User: The target is the RNA-binding protein KhpB N-terminal domain-containing protein from a Candidatus Bathyarchaeota archaeon.

Target sequence: MPEIIIDVSELKSKANGETIRELEDFLREKLGIEISFAGDEARIDSENIKKSYLKVILKKFLHKVDLKENFRVLSKGNNIFMFKERKVWVPPEE

Starting nanobody, numbered sequentially along the chain: QVQLQESGGGLVQAGGSLRLSCAASGSVGSISAMGWYRQAPGKQREFVAISPKRLLYYAGSVKGRFTISRDNAKNTVYLQMNSLEPEDTAVYYCNVRADGTQYWGQGTQVTVSA

Model: All structures and binding effects here are model predictions, so experiments might show something different.

User: The first variant is Lys53His + Arg97Gly. The binder's Lys53, in CDR2, forms a salt bridge with the target's Asp66, and its Arg97, in CDR3, rests against the target's Pro92. What happens?

Model: The variant is predicted to bind more weakly, so the starting design remains the running best. No reliable pose emerges. Histidine is mostly uncharged and glycine has no side chain, so both contacts may suffer.

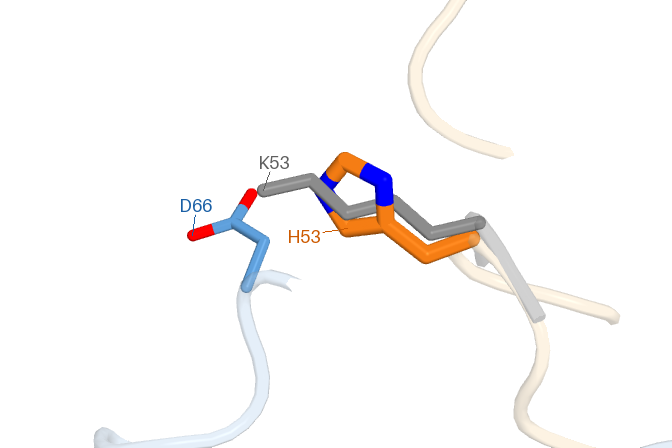
Lys53His beside Asp66, with the old side chain gray, the new one orange and target residues blue. These views use one predicted model apiece and draw its polar contacts as dashes; the description keeps to bonds found in a majority of the models.

User: What about Pro52Ile + Leu56Ser in CDR2? Pro52 has no steady contact, while Leu56 makes a backbone hydrogen bond with the target's Lys14.

Model: This pair is predicted to bind more tightly and becomes the running best. Ile52 packs against the target's Trp89, and Ser56 keeps the backbone bond, which needs no particular side chain. The added hydrophobic contact is a plausible reason, though neither substitution is tested alone.

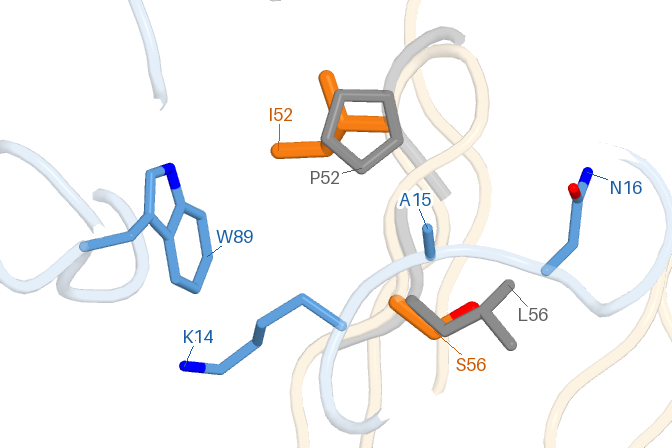
Pro52Ile and Leu56Ser with the target's Lys14, Ala15, Asn16 and Trp89.

User: Next is Val28Ile + Lys53Met + Arg54Gly. Val28, in CDR1, has no steady contact, and Lys53 pairs with the target's Asp66. Arg54 lies against the target's Thr19, Val65 and Leu67, forms a salt bridge with Glu22, and hydrogen-bonds to Asn16, Thr19 and Val65.

Model: Tighter binding is predicted, and all three substitutions enter the running best. The pose shifts. Met53 takes over the packing against Thr19, Val65 and Leu67 and the backbone bonding to Asn16, which Gly54 only brushes. The binder's Ser32 now meets Val65 and hydrogen-bonds to Asp66, while its Leu55 leaves the target's Leu67, Asn70 and Phe71. Ile28 still has no steady partner. Methionine probably suits this largely nonpolar patch better than arginine, and glycine may help the loop turn.

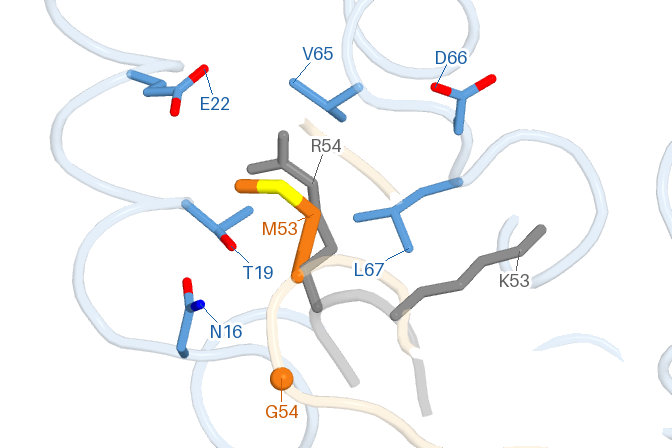
Lys53Met and Arg54Gly with the target's Asn16, Thr19, Glu22, Val65, Asp66 and Leu67.

User: How does Gln102Asn fare? This CDR3 glutamine lies against the target's Glu94.

Model: It is predicted to bind much more weakly. The shorter Asn102 has no steady partner. The binder's Met53 also loses a hydrogen bond to the target's Asn16, and its Arg97 loses the target's Pro92 and Glu93. These wider losses suggest a disturbed fit, though the contacts do not explain why so small a change would cause it.

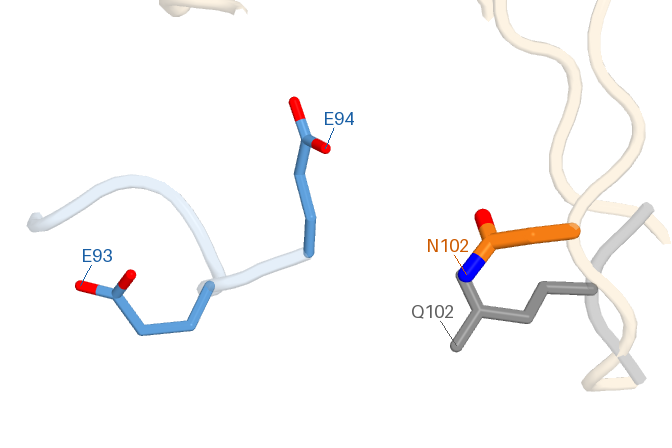
Gln102Asn near the target's Glu93 and Glu94.

User: And Ser32Arg + Arg97Lys? Ser32, in CDR1, touches the target's Val65 and hydrogen-bonds to Asp66. Arg97 forms a salt bridge with that same aspartate, packs against Pro92 and bonds to the Glu93 backbone.

Model: Predicted binding is far weaker, and the binder has no dependable placement. Arginine may be too bulky for the serine's space, while lysine keeps the charge at 97 but lacks arginine's broad hydrogen-bonding head.

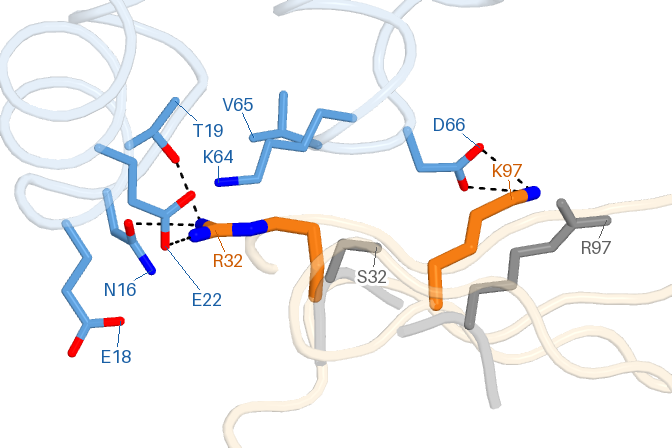
Ser32Arg and Arg97Lys with target residues including Glu22, Val65 and Asp66.

User: Consider Ile52Arg + Arg97Glu + Asp99Glu. Ile52 now sits against the target's Asp66, Leu67 and Trp89, Arg97 pairs with Asp66, and Asp99 in CDR3 grazes the target's Lys64.

Model: This variant is expected to bind much more weakly, and its pose is uncertain. Glu97 would face a like charge on Asp66, and Arg52 would bring a charge into hydrophobic packing. Either could be costly.

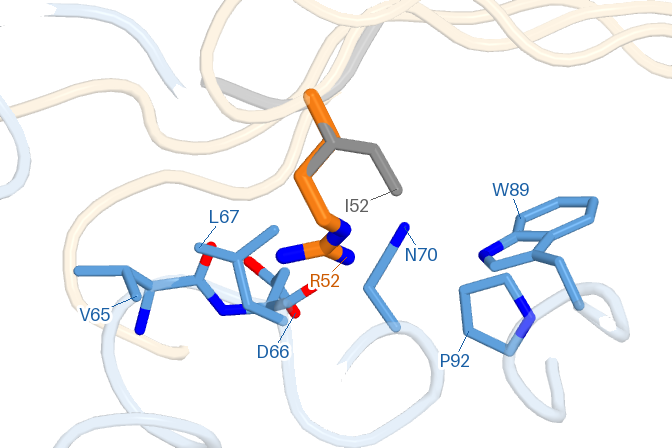
Ile52Arg, overlaid on the earlier pose, with the target's Asp66, Leu67 and Trp89.

User: What does Ile52His + Met53Asn do? Ile52 contacts the target's Asp66, Leu67 and Trp89, while Met53 covers its Thr19, Val65 and Leu67 and bonds to Asn16 through the backbone.

Model: The prediction is much weaker binding, with no settled arrangement. Both hydrophobic side chains become polar, which probably suits the surface around Val65 and Leu67 poorly.

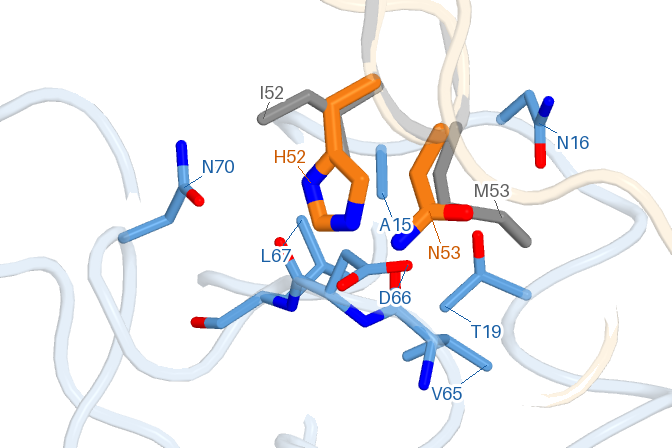
Ile52His and Met53Asn, overlaid on the earlier pose, with the target's Thr19, Val65 and Leu67.

User: Then Met53Val + Asp99Trp? Met53 reaches the target's Thr19, Val65 and Leu67, and Asp99 has only a glancing contact with its Lys64.

Model: The pair is predicted to bind far more weakly and cannot be placed reliably. Valine is hydrophobic but short and branched, so it may not reach where methionine does. The bulky Trp99 could also interfere.

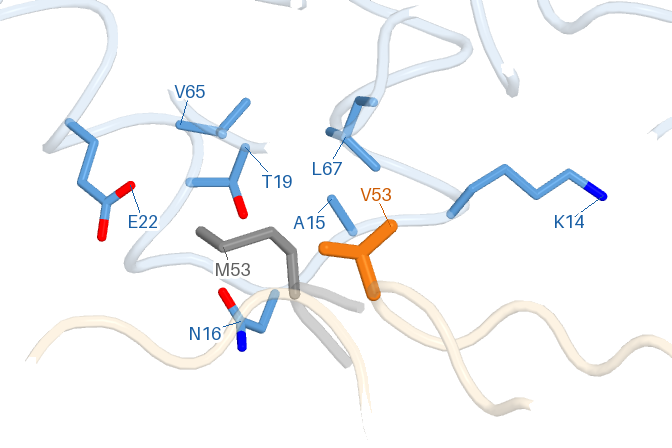
Met53Val with the target's Asn16, Thr19, Val65 and Leu67.

User: How about Tyr57Ser + Gln102His? Tyr57, in CDR2, hydrogen-bonds to the target's Asn70 and leans on Trp89. Gln102 touches the target's Glu94.

Model: Much weaker binding is predicted, without a trustworthy pose. Serine retains a hydroxyl but is probably too short to span Asn70 and Trp89. The part played by His102 is unclear.

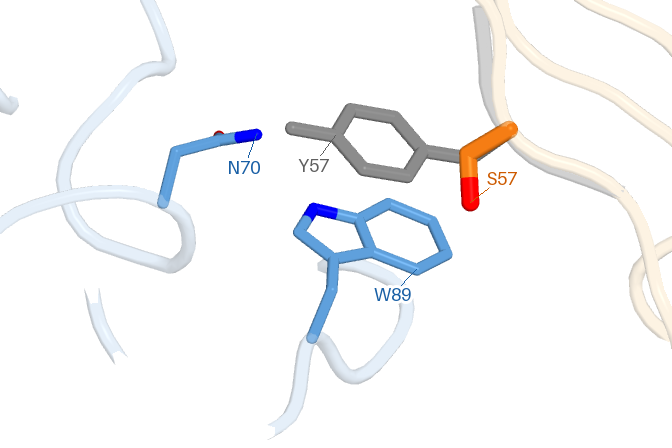
Tyr57Ser, overlaid on the earlier pose, with the target's Asn70 and Trp89.

User: What of Leu55Phe alone? This CDR2 leucine nestles against the target's Lys14 and Ala15.

Model: With this single substitution the design is predicted to bind much more weakly, and the pose becomes uncertain. Both residues are hydrophobic, so shape is the likely problem: a rigid ring may not fit where leucine does.

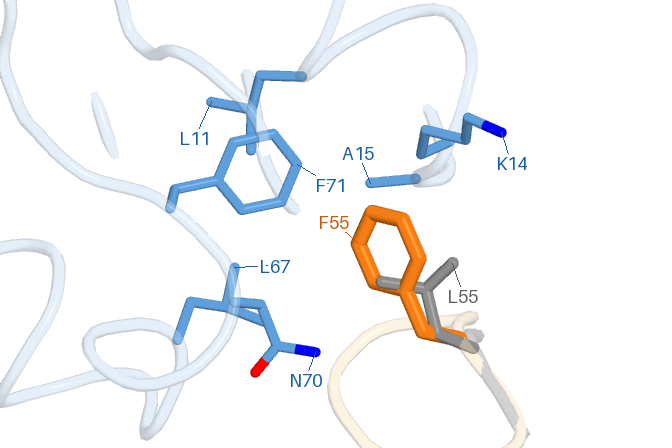
Leu55Phe with the target's Lys14, Ala15, Leu67, Asn70 and Phe71.

User: Now take Ala33Gln + Met53Pro + Arg97Val. Ala33, in CDR1, skims the target's Asp66. Met53 bonds to its Asn16 and covers the Val65 patch, and Arg97 links its Asp66, Pro92 and Glu93.

Model: Binding is expected to be far weaker, and no clear complex emerges. Proline has no backbone NH and constrains the loop, valine cannot form the salt bridge, and glutamine may crowd Asp66. Their effects cannot be separated.

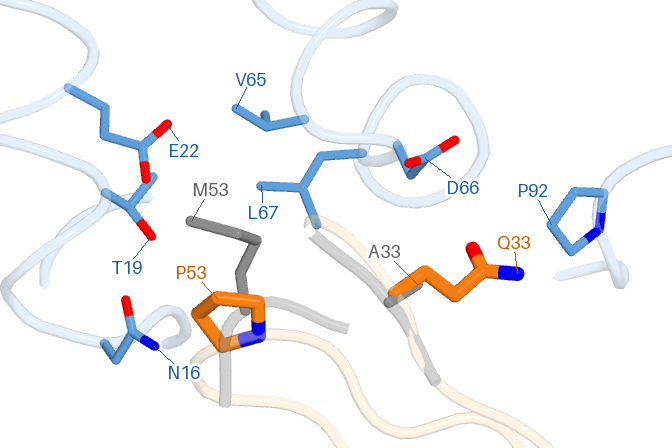
Ala33Gln and Met53Pro, overlaid on the earlier pose, with the target's Asn16, Val65 and Asp66.

User: And Ile50Val + Leu55Pro + Tyr57Arg, all in CDR2? Ile50 touches the target's Trp89, Leu55 its Lys14 and Ala15, and Tyr57 its Asn70 and Trp89.

Model: Together they are predicted to bind much more weakly, with the placement left in doubt. Proline could distort the loop and valine could loosen the packing on Trp89. The result says little about Arg57 individually.

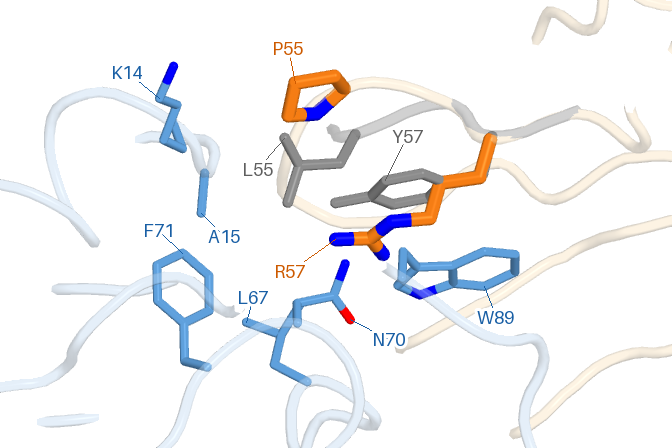
Leu55Pro and Tyr57Arg, overlaid on the earlier pose, with the target's Lys14, Ala15, Asn70 and Trp89.

User: What comes of Ser32Asp + Met53Thr? Ser32 hydrogen-bonds to the target's Asp66, and Met53 lies across its Thr19, Val65 and Leu67.

Model: Predicted binding weakens sharply, and there is no convincing pose. Asp32 would probably repel Asp66, while threonine offers less reach and less nonpolar surface than methionine.

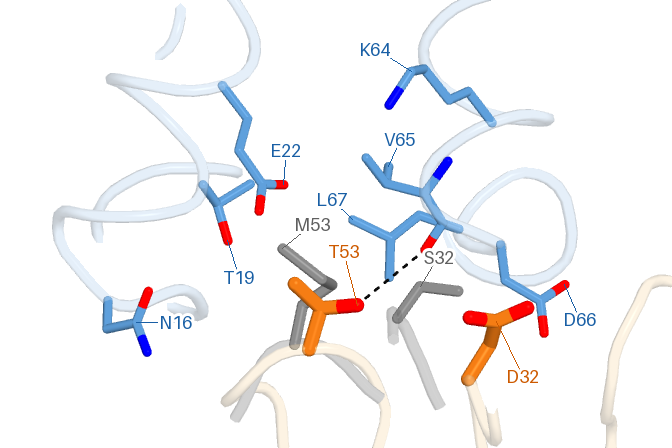
Ser32Asp and Met53Thr with the target's Thr19, Val65, Asp66 and Leu67.

User: Next, Gly54Arg + Gln102Glu. Gly54 lightly touches the target's Asn16, and Gln102 meets its Glu94.

Model: This variant is predicted to bind far more weakly, with no well-defined pose. Arginine sat at 54 in the starting design, but Met53 now occupies its former patch, so the two may compete. Glu102 would also put a negative charge near Glu94.

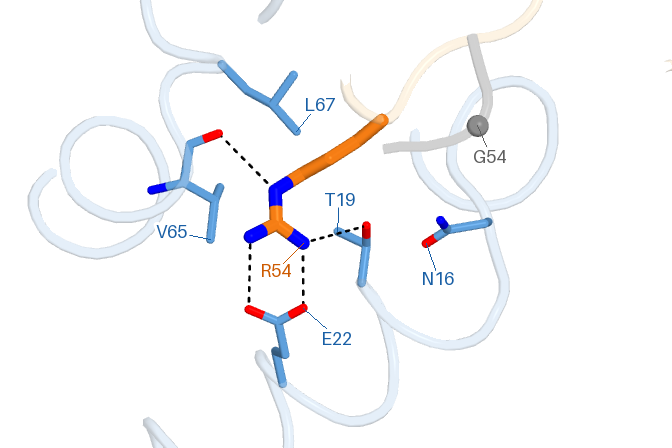
Gly54Arg with the target's Asn16, Thr19, Glu22, Val65 and Leu67.

User: What about Asp99Asn + Gly100Asn? Both CDR3 residues only graze the target's Lys64.

Model: Much weaker binding is predicted here, and the complex is poorly defined. Such light contacts do not explain the drop. Losing a charge near Lys64, or the loop flexibility that glycine allows, might contribute.

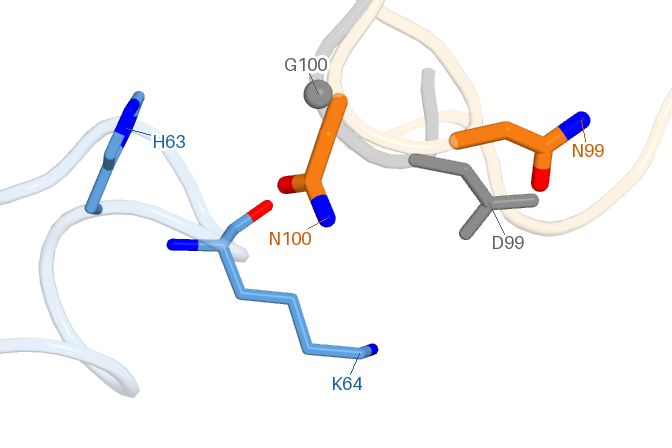
Asp99Asn and Gly100Asn, overlaid on the earlier pose, with the target's His63 and Lys64.

User: How does Tyr57Phe + Gly100Ser + Gln102Lys do? Tyr57 bonds to the target's Asn70 and rests on Trp89, Gly100 brushes its Lys64, and Gln102 touches its Glu94.

Model: It is expected to bind much more weakly and has no reliable placement. Phenylalanine keeps the ring but lacks the hydroxyl to bond with Asn70. That may matter, though the CDR3 substitutions could equally be responsible.

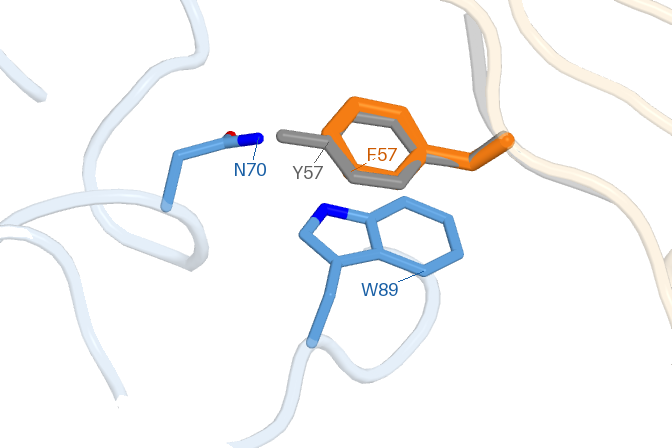
Tyr57Phe, overlaid on the earlier pose, with the target's Asn70 and Trp89.

User: And Ser30Leu? This CDR1 serine makes only faint contact with the target's Glu22.

Model: The variant is predicted to bind more tightly and becomes the running best. Leu30 packs against Glu22. The larger side chain probably covers the nonpolar stem of the glutamate, extending the interface at its edge.

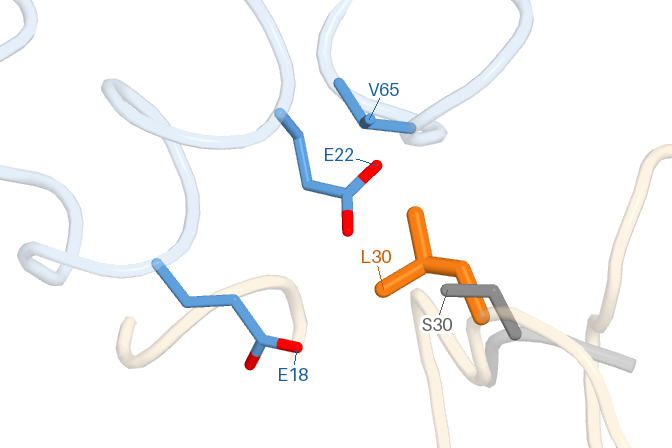
Ser30Leu with the target's Glu18, Glu22 and Val65.

User: What happens with Tyr57Arg + Gln102Val? Tyr57 engages the target's Asn70 and Trp89, and Gln102 lies against its Glu94.

Model: This pair is predicted to bind more tightly, so it is the new running best. Arg57 keeps the hydrogen bond to Asn70 and the packing on Trp89, and adds a salt bridge with the target's Glu85. Val102 has no steady contact, so touching Glu94 from this position appears dispensable. The salt bridge is the likeliest gain, although the substitutions are not tested separately. The earlier drop with Arg57 may therefore have come from Val50 or Pro55.

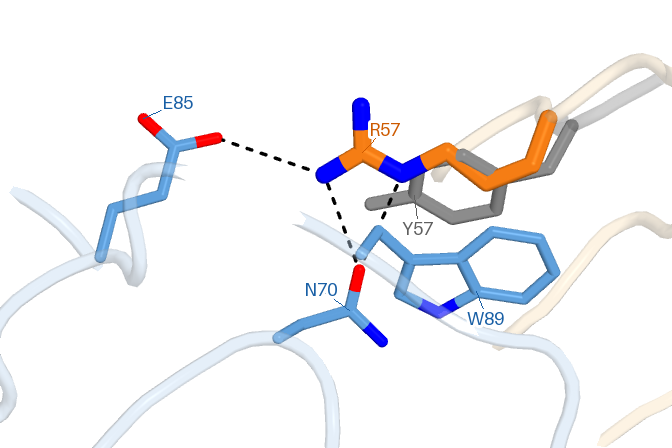
Tyr57Arg with the target's Asn70, Glu85 and Trp89.

User: Which design is best overall?

Model: That one, which has a confidently modelled interface and is predicted to bind much more tightly than the start. It carries Val28Ile + Ser30Leu + Pro52Ile + Lys53Met + Arg54Gly + Leu56Ser + Tyr57Arg + Gln102Val.

Its sequence is: QVQLQESGGGLVQAGGSLRLSCAASGSIGLISAMGWYRQAPGKQREFVAISIMGLSRYAGSVKGRFTISRDNAKNTVYLQMNSLEPEDTAVYYCNVRADGTVYWGQGTQVTVSA

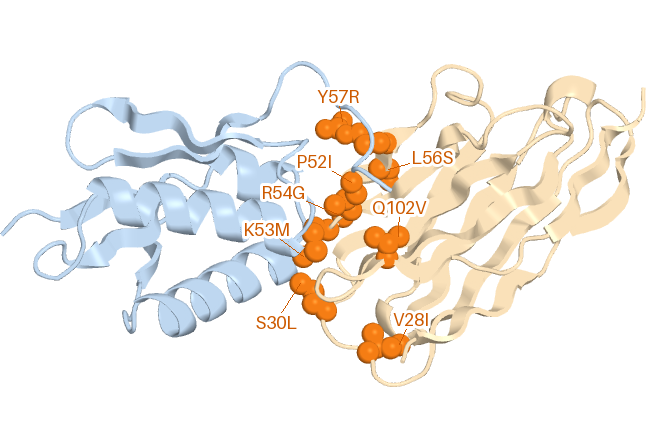
The final complex, with the target pale blue, the binder pale orange and side chains that differ from the start as orange spheres.

User: What does this target want from a binder?

Model: The predictions favor a hydrophobic CDR2 with well-placed polar contacts around it. Position 53 suits a long, flexible, nonpolar side chain that covers the target's Thr19, Val65 and Leu67 while its backbone bonds to Asn16, with glycine beside it at 54. Isoleucines at 50 and 52 pack against the target's Trp89, and leucine at 55 fits its Lys14 and Ala15. Position 57 favors a long hydrogen-bonding side chain, with arginine reaching the target's Asn70, Glu85 and Trp89.

Outside CDR2, the binder's Ser32 and Arg97 hold the target's Asp66, and its Leu30 covers the target's Glu22. The framework residues Tyr37, Arg45, Phe47 and Trp104 meet the target's tail from Trp89 to Glu94, though none is varied here.

The predictions argue against phenylalanine at 55 and asparagine at 102, each tested alone. With less certainty, because the substitutions come in groups, they also disfavor polar residues at 52, short ones at 53, prolines at 53 or 55, negative charges facing the target's Asp66, and replacing the binder's Arg97, Asp99 or Gly100.